A binder to this site on acetolactate synthase from Desulfobulbus faced a mixed chemical problem. A helix and a neighbouring strand presented aliphatic side chains and exposed backbone groups among several glutamates and lysines, so greasy, polar and charged surfaces all lay within one small footprint. Single mutations of a nanobody (VHH) were ranked against this site, each in comparison with the incumbent, the best design up to that point. All structures and effects on binding were computed rather than measured, and they may be mistaken.

Target sequence: MNTAILRLTVNNHPGVMLQICGLFARRAFNLEGIFCNAIDQGATSCIWLTVDETDKLEQVIKQLAKLEDVLAIEERDDARARIQEMEALMARIA

Starting nanobody: QVQLVESGGGVVQPGRSLRLSCAASGFRFSVTGMGWYRQAPGKQRELVASIDMEGDDTNYADSVKGRFTISRDNSKNTMYLQMNSLKPEDTAVYYCAKQRLYDKRGVFDYWGQGTQVTVSS

Here is the predicted structure of the unmutated complex.
Amino acid sequence: MNTAILRLTVNNHPGVMLQICGLFARRAFNLEGIFCNAIDQGATSCIWLTVDETDKLEQVIKQLAKLEDVLAIEERDDARARIQEMEALMARIA
Amino acid sequence: QVQLVESGGGVVQPGRSLRLSCAASGFRFSVTGMGWYRQAPGKQRELVASIDMEGDDTNYADSVKGRFTISRDNSKNTMYLQMNSLKPEDTAVYYCAKQRLYDKRGVFDYWGQGTQVTVSS
């Protein structure tokens, strides 16, 4: 098992996705998957991240928590099957 | 599996001190906000103190400010509550609690079994 599933709740503001992806890029930390949808009628977004389980992951989580627009971070191993279904669907329509 | 195990409760006289400990396992403690709740007989459970993942941001109920100090040691996966100048009104079951990995609103999602603190003459 080489990945963790994170669920972020964020304010739906311009640039929030750039800040999140930038944290991973600056650490050469690969995002294996990302799904983002607006919720609460567009006020917030739900972002699902599939990330490598490394000893650096907790530091990235700390940095994400410092972003003003990040409201919550959950680790959701229970959603893994659903995430895999979404990945398979994307592969089929590609 | 999440586990929160409280210890350090007991019976003490008014004015004395106790230190509660909460041993945590089954989650990423070093990136999780934590807190202490208490519930006295016949009362609703109330938040006593909370502490963020780094230990920099602490909050206290008005009834305990200046007497209680929350702290954490991320290297030991342990949270503490130093309770000084104890009063009979502090008598309660004290619960260790955790937030989700991170939640800006401070919502707690899991509580331990609790440890009894009794302050009586």

Residues were numbered sequentially along each chain, not by an antibody convention. In the starting model, the binder's CDR1 and CDR2 loops faced the target helix bearing E58, I61, K62, A65 and K66, while CDR3 ran along the target strand from L71 to E75.

The R28F variant was predicted to bind far more weakly than the starting design. In CDR1, R28 had formed salt bridges with target E53 and E75 and rested against target E58. With phenylalanine, the nanobody could not be placed reliably on the target, so no new contacts could be assigned. An aromatic ring has no charge to pair with carboxylates, and the loss of that pairing was the likely cause.

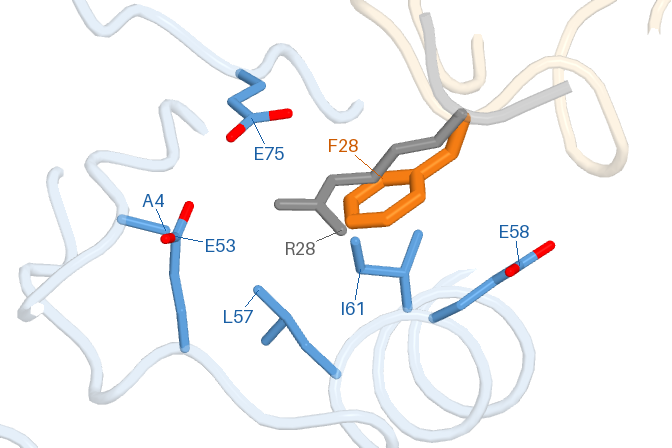
R28F is shown with the old side chain in gray, the new one in orange and target residues, including E53, E58 and E75, in blue. In every panel, a dashed line is a polar contact in that particular model; the discussion ignores those that don't recur across predictions.

In CDR3, L101D was predicted to be deleterious. The leucine had lain against target I61, I73 and E74 and shared a main-chain hydrogen bond with I73. Aspartate kept the E74 contact and hydrogen-bonded to the backbone of target E75, but left both isoleucines. Binder R28 and K104 gained contacts with target L57 and V70, respectively, while binder E54 lost its salt bridge to target K66. A short, charged side chain was probably a poor cover for this hydrophobic patch.

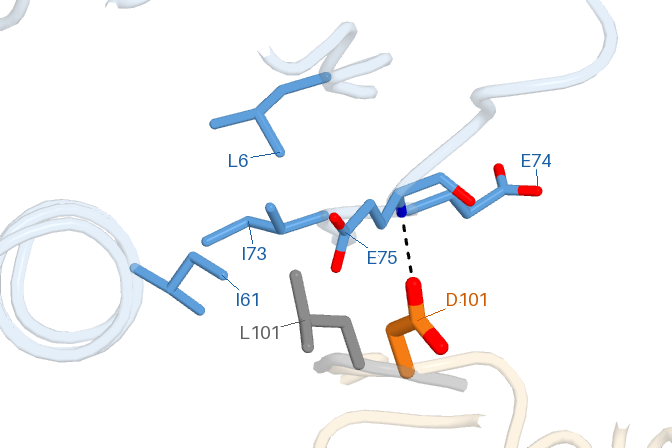
L101D is shown with target I61, I73, E74 and E75.

L101F also underperformed the incumbent in silico. Phenylalanine retained the contacts with target I61, I73 and E74 and reached E75, but the main-chain hydrogen bond to I73 disappeared. Taken with the aspartate result, this suggested that the position depended on shape as well as hydrophobicity, with a rigid ring fitting less well than leucine.

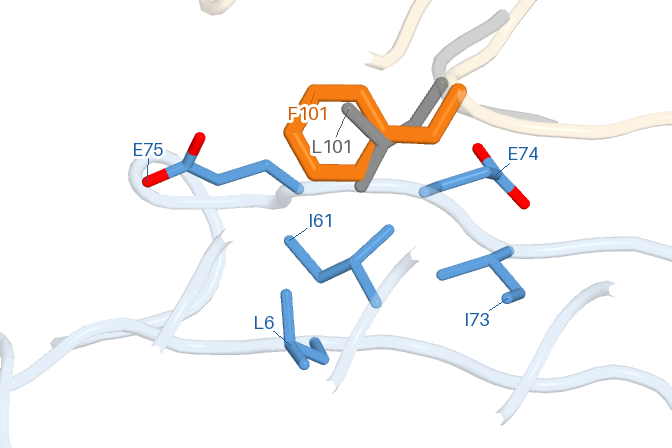
L101F is shown beside target I61, I73, E74 and E75.

The neighbouring mutation Y102F was predicted to be neutral, and the starting design remained the incumbent. Removing the tyrosine hydroxyl eliminated a hydrogen bond to the backbone of target A65, and binder M53 also lost contact with that alanine. The ring still lay against target A65, L71, A72 and I73, and its main-chain hydrogen bond to I73 persisted. The hydroxyl therefore appeared to contribute little.

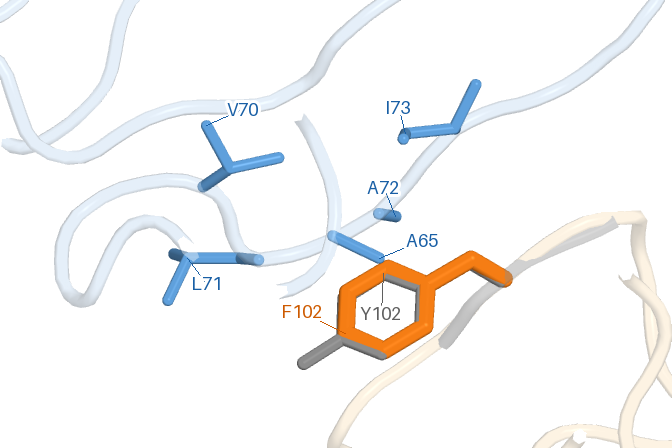
Y102F is drawn with target A65, L71, A72 and I73.

For D103E, the predicted effect was negative. Both aspartate and glutamate at this CDR3 position only grazed target L71 and A72, so local contacts did not explain the result. The differences appeared in CDR2, where M53 lost its contacts with target K62 and A65, and E54 its salt bridge with target K66. The longer side chain may have shifted how the nanobody sat on the helix.

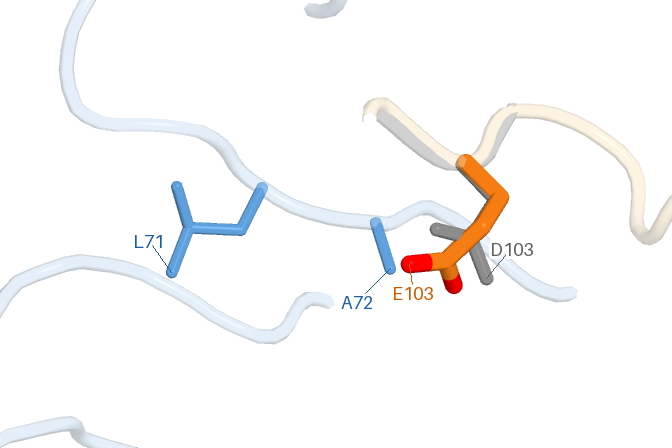
D103E is shown next to target L71 and A72.

Y102K was predicted to destabilize the complex severely. Tyrosine had covered target A65, L71, A72 and I73, whereas the lysine variant yielded no dependable binding geometry. Because phenylalanine had been tolerated, the missing hydroxyl was an unlikely cause. More plausibly, lysine brought a charge that was costly to bury against a nonpolar surface.

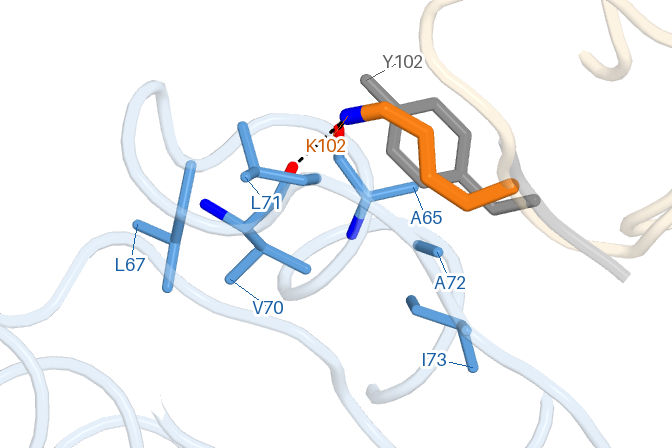
Y102K appears with target A65, V70, L71, A72 and I73.

The CDR1 variant V31L was predicted to bind more weakly than the incumbent. Leucine met the same target helix residues as valine, namely E58, I61 and K62. Elsewhere, binder M53 lost its contact with target A65, binder E54 its salt bridge with target K66, and binder R100 its packing against target E74. The extra carbon found no new partner and may have wedged the surfaces apart.

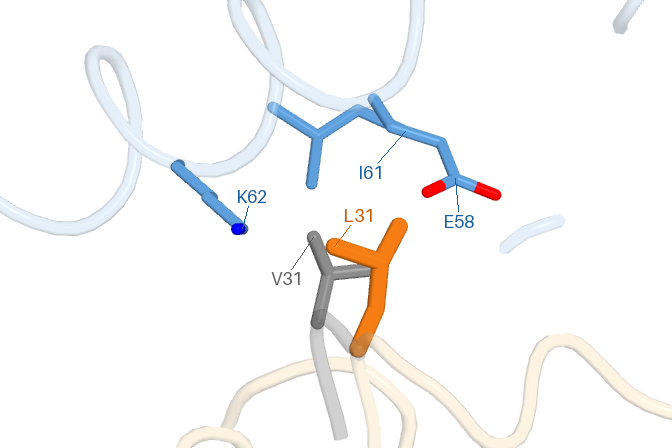
V31L is drawn against target E58, I61 and K62.

R28Y had a strongly negative predicted effect. As with phenylalanine, no trustworthy model of the complex emerged. Tyrosine can donate a hydrogen bond, but it could not reproduce the salt bridges from arginine to target E53 and E75. Both aromatic replacements pointed to a need for positive charge here, although poor accommodation of a ring could also have contributed.

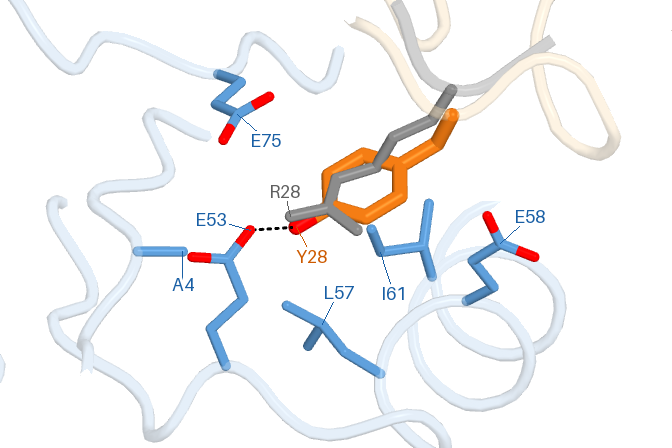
R28Y is shown among target E53, L57, E58 and E75.

K104P, in CDR3, underperformed by a wide margin in silico. Lysine had hydrogen-bonded to the backbone of target E68, leaned on target L71 and paired with that leucine through the main chain. The position of the proline variant on the target was too uncertain to interpret. Proline lacks both a backbone amide hydrogen and a side-chain amine, and it restricts loop geometry, so any of these changes could have disrupted the pairing.

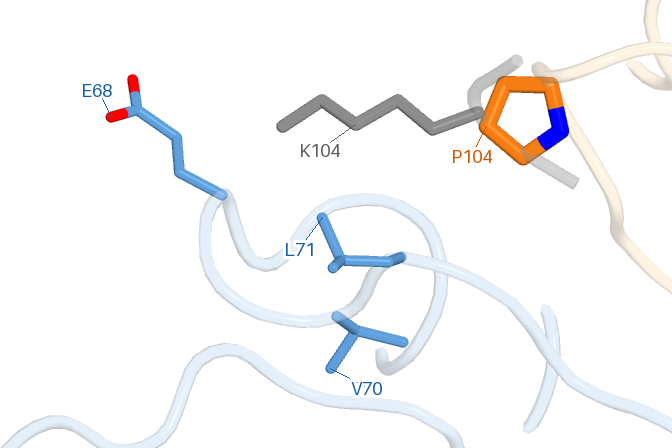
K104P is shown with target E68, V70 and L71.

S30H was predicted to be beneficial, and this CDR1 variant became the incumbent. Serine had formed a hydrogen bond with target E58, whereas histidine made only glancing contact with target E58 and K62. A hydrogen bond was thus lost without an evident replacement, and the contacts did not account for the gain.

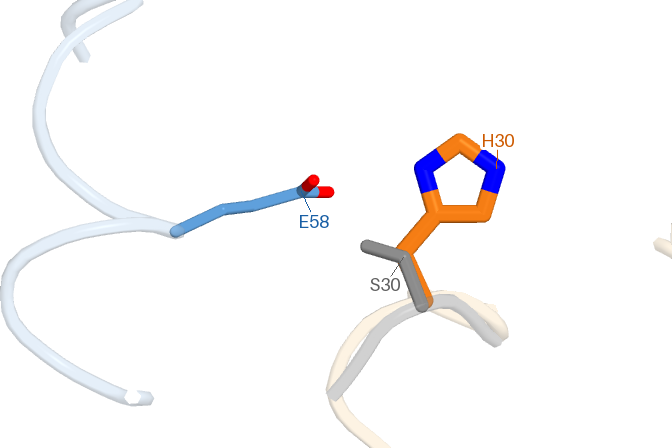
S30H is drawn beside target E58.

Added to S30H, R100N was predicted to stabilize the complex and was carried forward. This CDR3 arginine had lain against target E74 and formed a salt bridge with it, but it also sat near the like charge of target R76. Asparagine stayed in contact with E74 and hydrogen-bonded to the backbone of target E75. Binder Y102 recovered its hydrogen bond to the backbone of target A65, which the incumbent had lacked, and binder D103 settled against target A72. Binder L101 lost its main-chain bond to target I73. Relief of charge repulsion and the new hydrogen bonds plausibly outweighed the interactions given up.

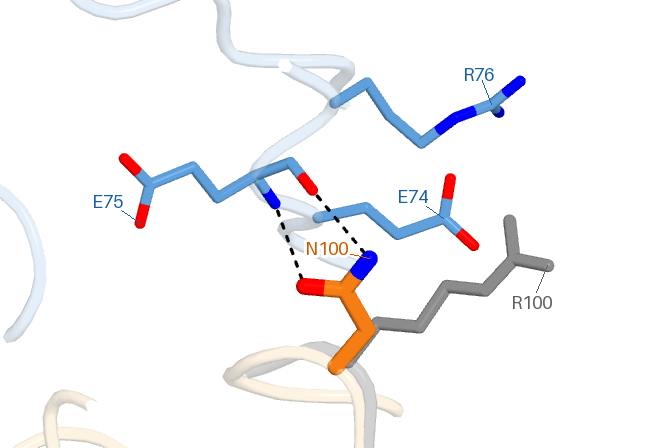
R100N is shown with target E74, E75 and R76.

The D103S variant outperformed S30H/R100N in silico and replaced it as the incumbent. Aspartate had rested on target A72, while serine merely brushed target L71 and A72, and binder Y102 lost its hydrogen bond to the backbone of target A65. No added contact explained the improvement. Together with D103E, it suggested that a small, uncharged residue suited this position, perhaps because the surrounding target surface was already rich in glutamate.

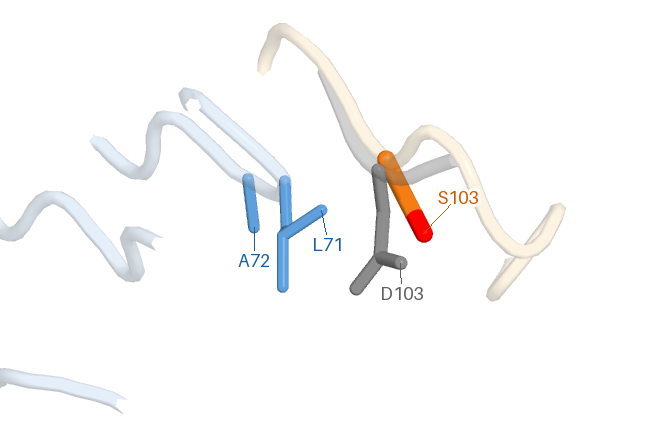
D103S appears beside target L71 and A72.

In the S30H/R100N/D103S background, Y102R was predicted to be highly deleterious. Tyrosine had spanned target A65, V70, L71, A72 and I73. Arginine kept only the A65 contact and the main-chain hydrogen bond to I73, and the salt bridge from binder E54 to target K66 was lost. As with lysine, a charged side chain appeared ill suited to the nonpolar surface between helix and strand.

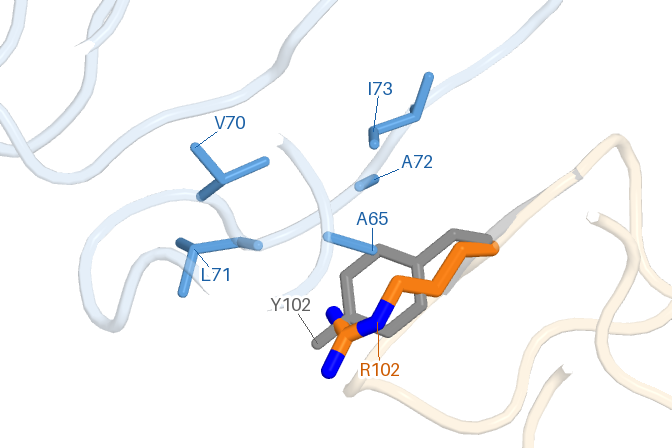
Y102R is drawn with target A65, V70, L71, A72 and I73.

The N100L variant was predicted to bind much more weakly than the incumbent. Leucine still touched target E74 but lacked asparagine's hydrogen bond to the backbone of target E75. Binder L101 regained its main-chain bond to target I73 while losing contact with E75, and binder E54 no longer paired with target K66. Since leucine and asparagine are broadly similar in shape, the result suggested that polarity mattered at this position.

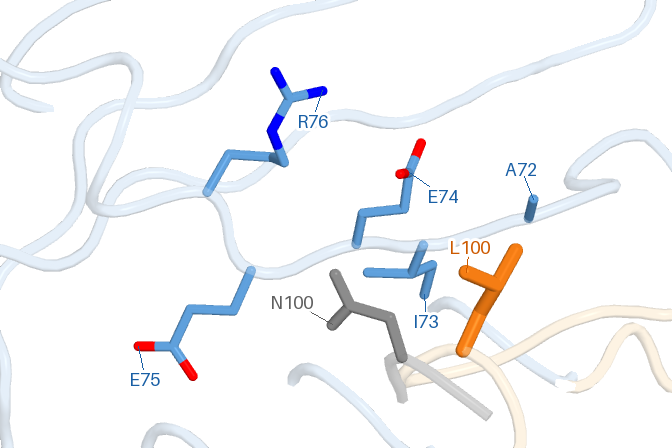
N100L is shown along target A72, I73, E74, E75 and R76.

Y102M performed about as well as the incumbent in silico and was not retained. Methionine reproduced the tyrosine contacts with target A65, V70, L71, A72 and I73, including the main-chain hydrogen bond. Binder K104 gained hydrogen bonds to the backbone of target L67 and V70, whereas binder R28 lost its packing against target E75 and binder E54 its salt bridge to target K66. The position thus seemed to need uncharged, hydrophobic bulk, which did not have to be aromatic.

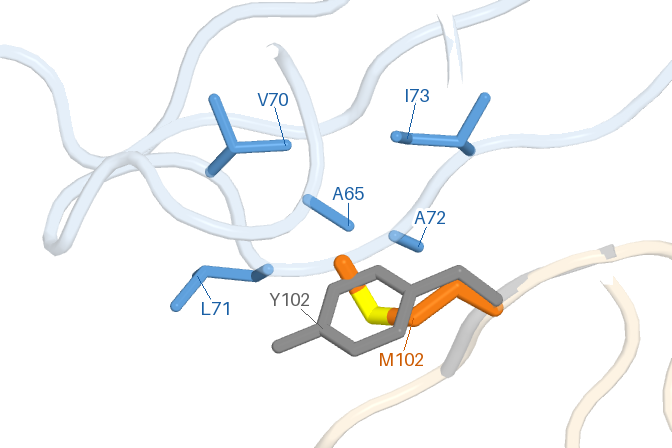
Y102M is shown against target A65, V70, L71, A72 and I73.

The predicted effect of N100P was negative. Proline preserved the contact with target E74 but not the hydrogen bond to the backbone of target E75. A restored main-chain bond from binder L101 to target I73 and a new salt bridge from binder K104 to target E68 did not make up the difference. Proline and leucine had both removed the same hydrogen bond, which supported a role for the asparagine amide.

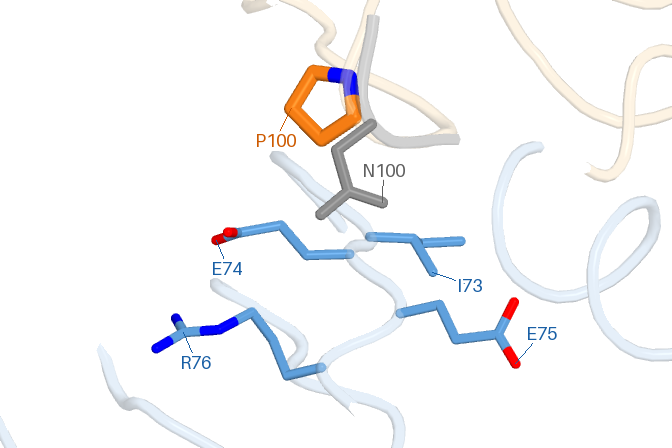
N100P is drawn with target I73, E74, E75 and R76.

The best design overall was S30H/R100N/D103S. It far outperformed the starting nanobody in silico, and its interface was modelled with confidence.

Final nanobody: QVQLVESGGGVVQPGRSLRLSCAASGFRFHVTGMGWYRQAPGKQRELVASIDMEGDDTNYADSVKGRFTISRDNSKNTMYLQMNSLKPEDTAVYYCAKQNLYSKRGVFDYWGQGTQVTVSS

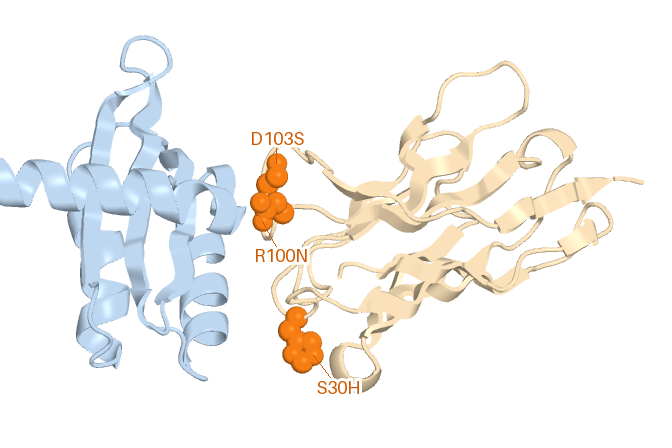
The whole final complex is shown with the target in pale blue, the binder in pale orange and the side chains of binder H30, N100 and S103 as orange spheres.

Overall, the predictions favored a closely fitted hydrophobic centre with polar anchors around it. In the centre, binder V31 met the target helix, L101 covered target I61 and I73, and position 102 covered target A65 and V70 to I73. Tyrosine, phenylalanine or methionine served at 102, whereas the larger residues tried at 31 and 101 were disfavored. Around this centre, the preferred anchors were binder R28, paired with target E53 and E75, and binder N100 and K104, which hydrogen-bonded to the target backbone. Binder M53 and E54 added contacts with the helix but were not mutated, and the salt bridge from E54 could be lost without a net predicted penalty. At the margins, histidine was preferred at binder position 30 and serine at 103, for reasons the contacts left open. The predictions argued against charge at binder positions 101 and 102, aromatic rings at 28, nonpolar residues at 100, acidic residues at 103 and proline at 104.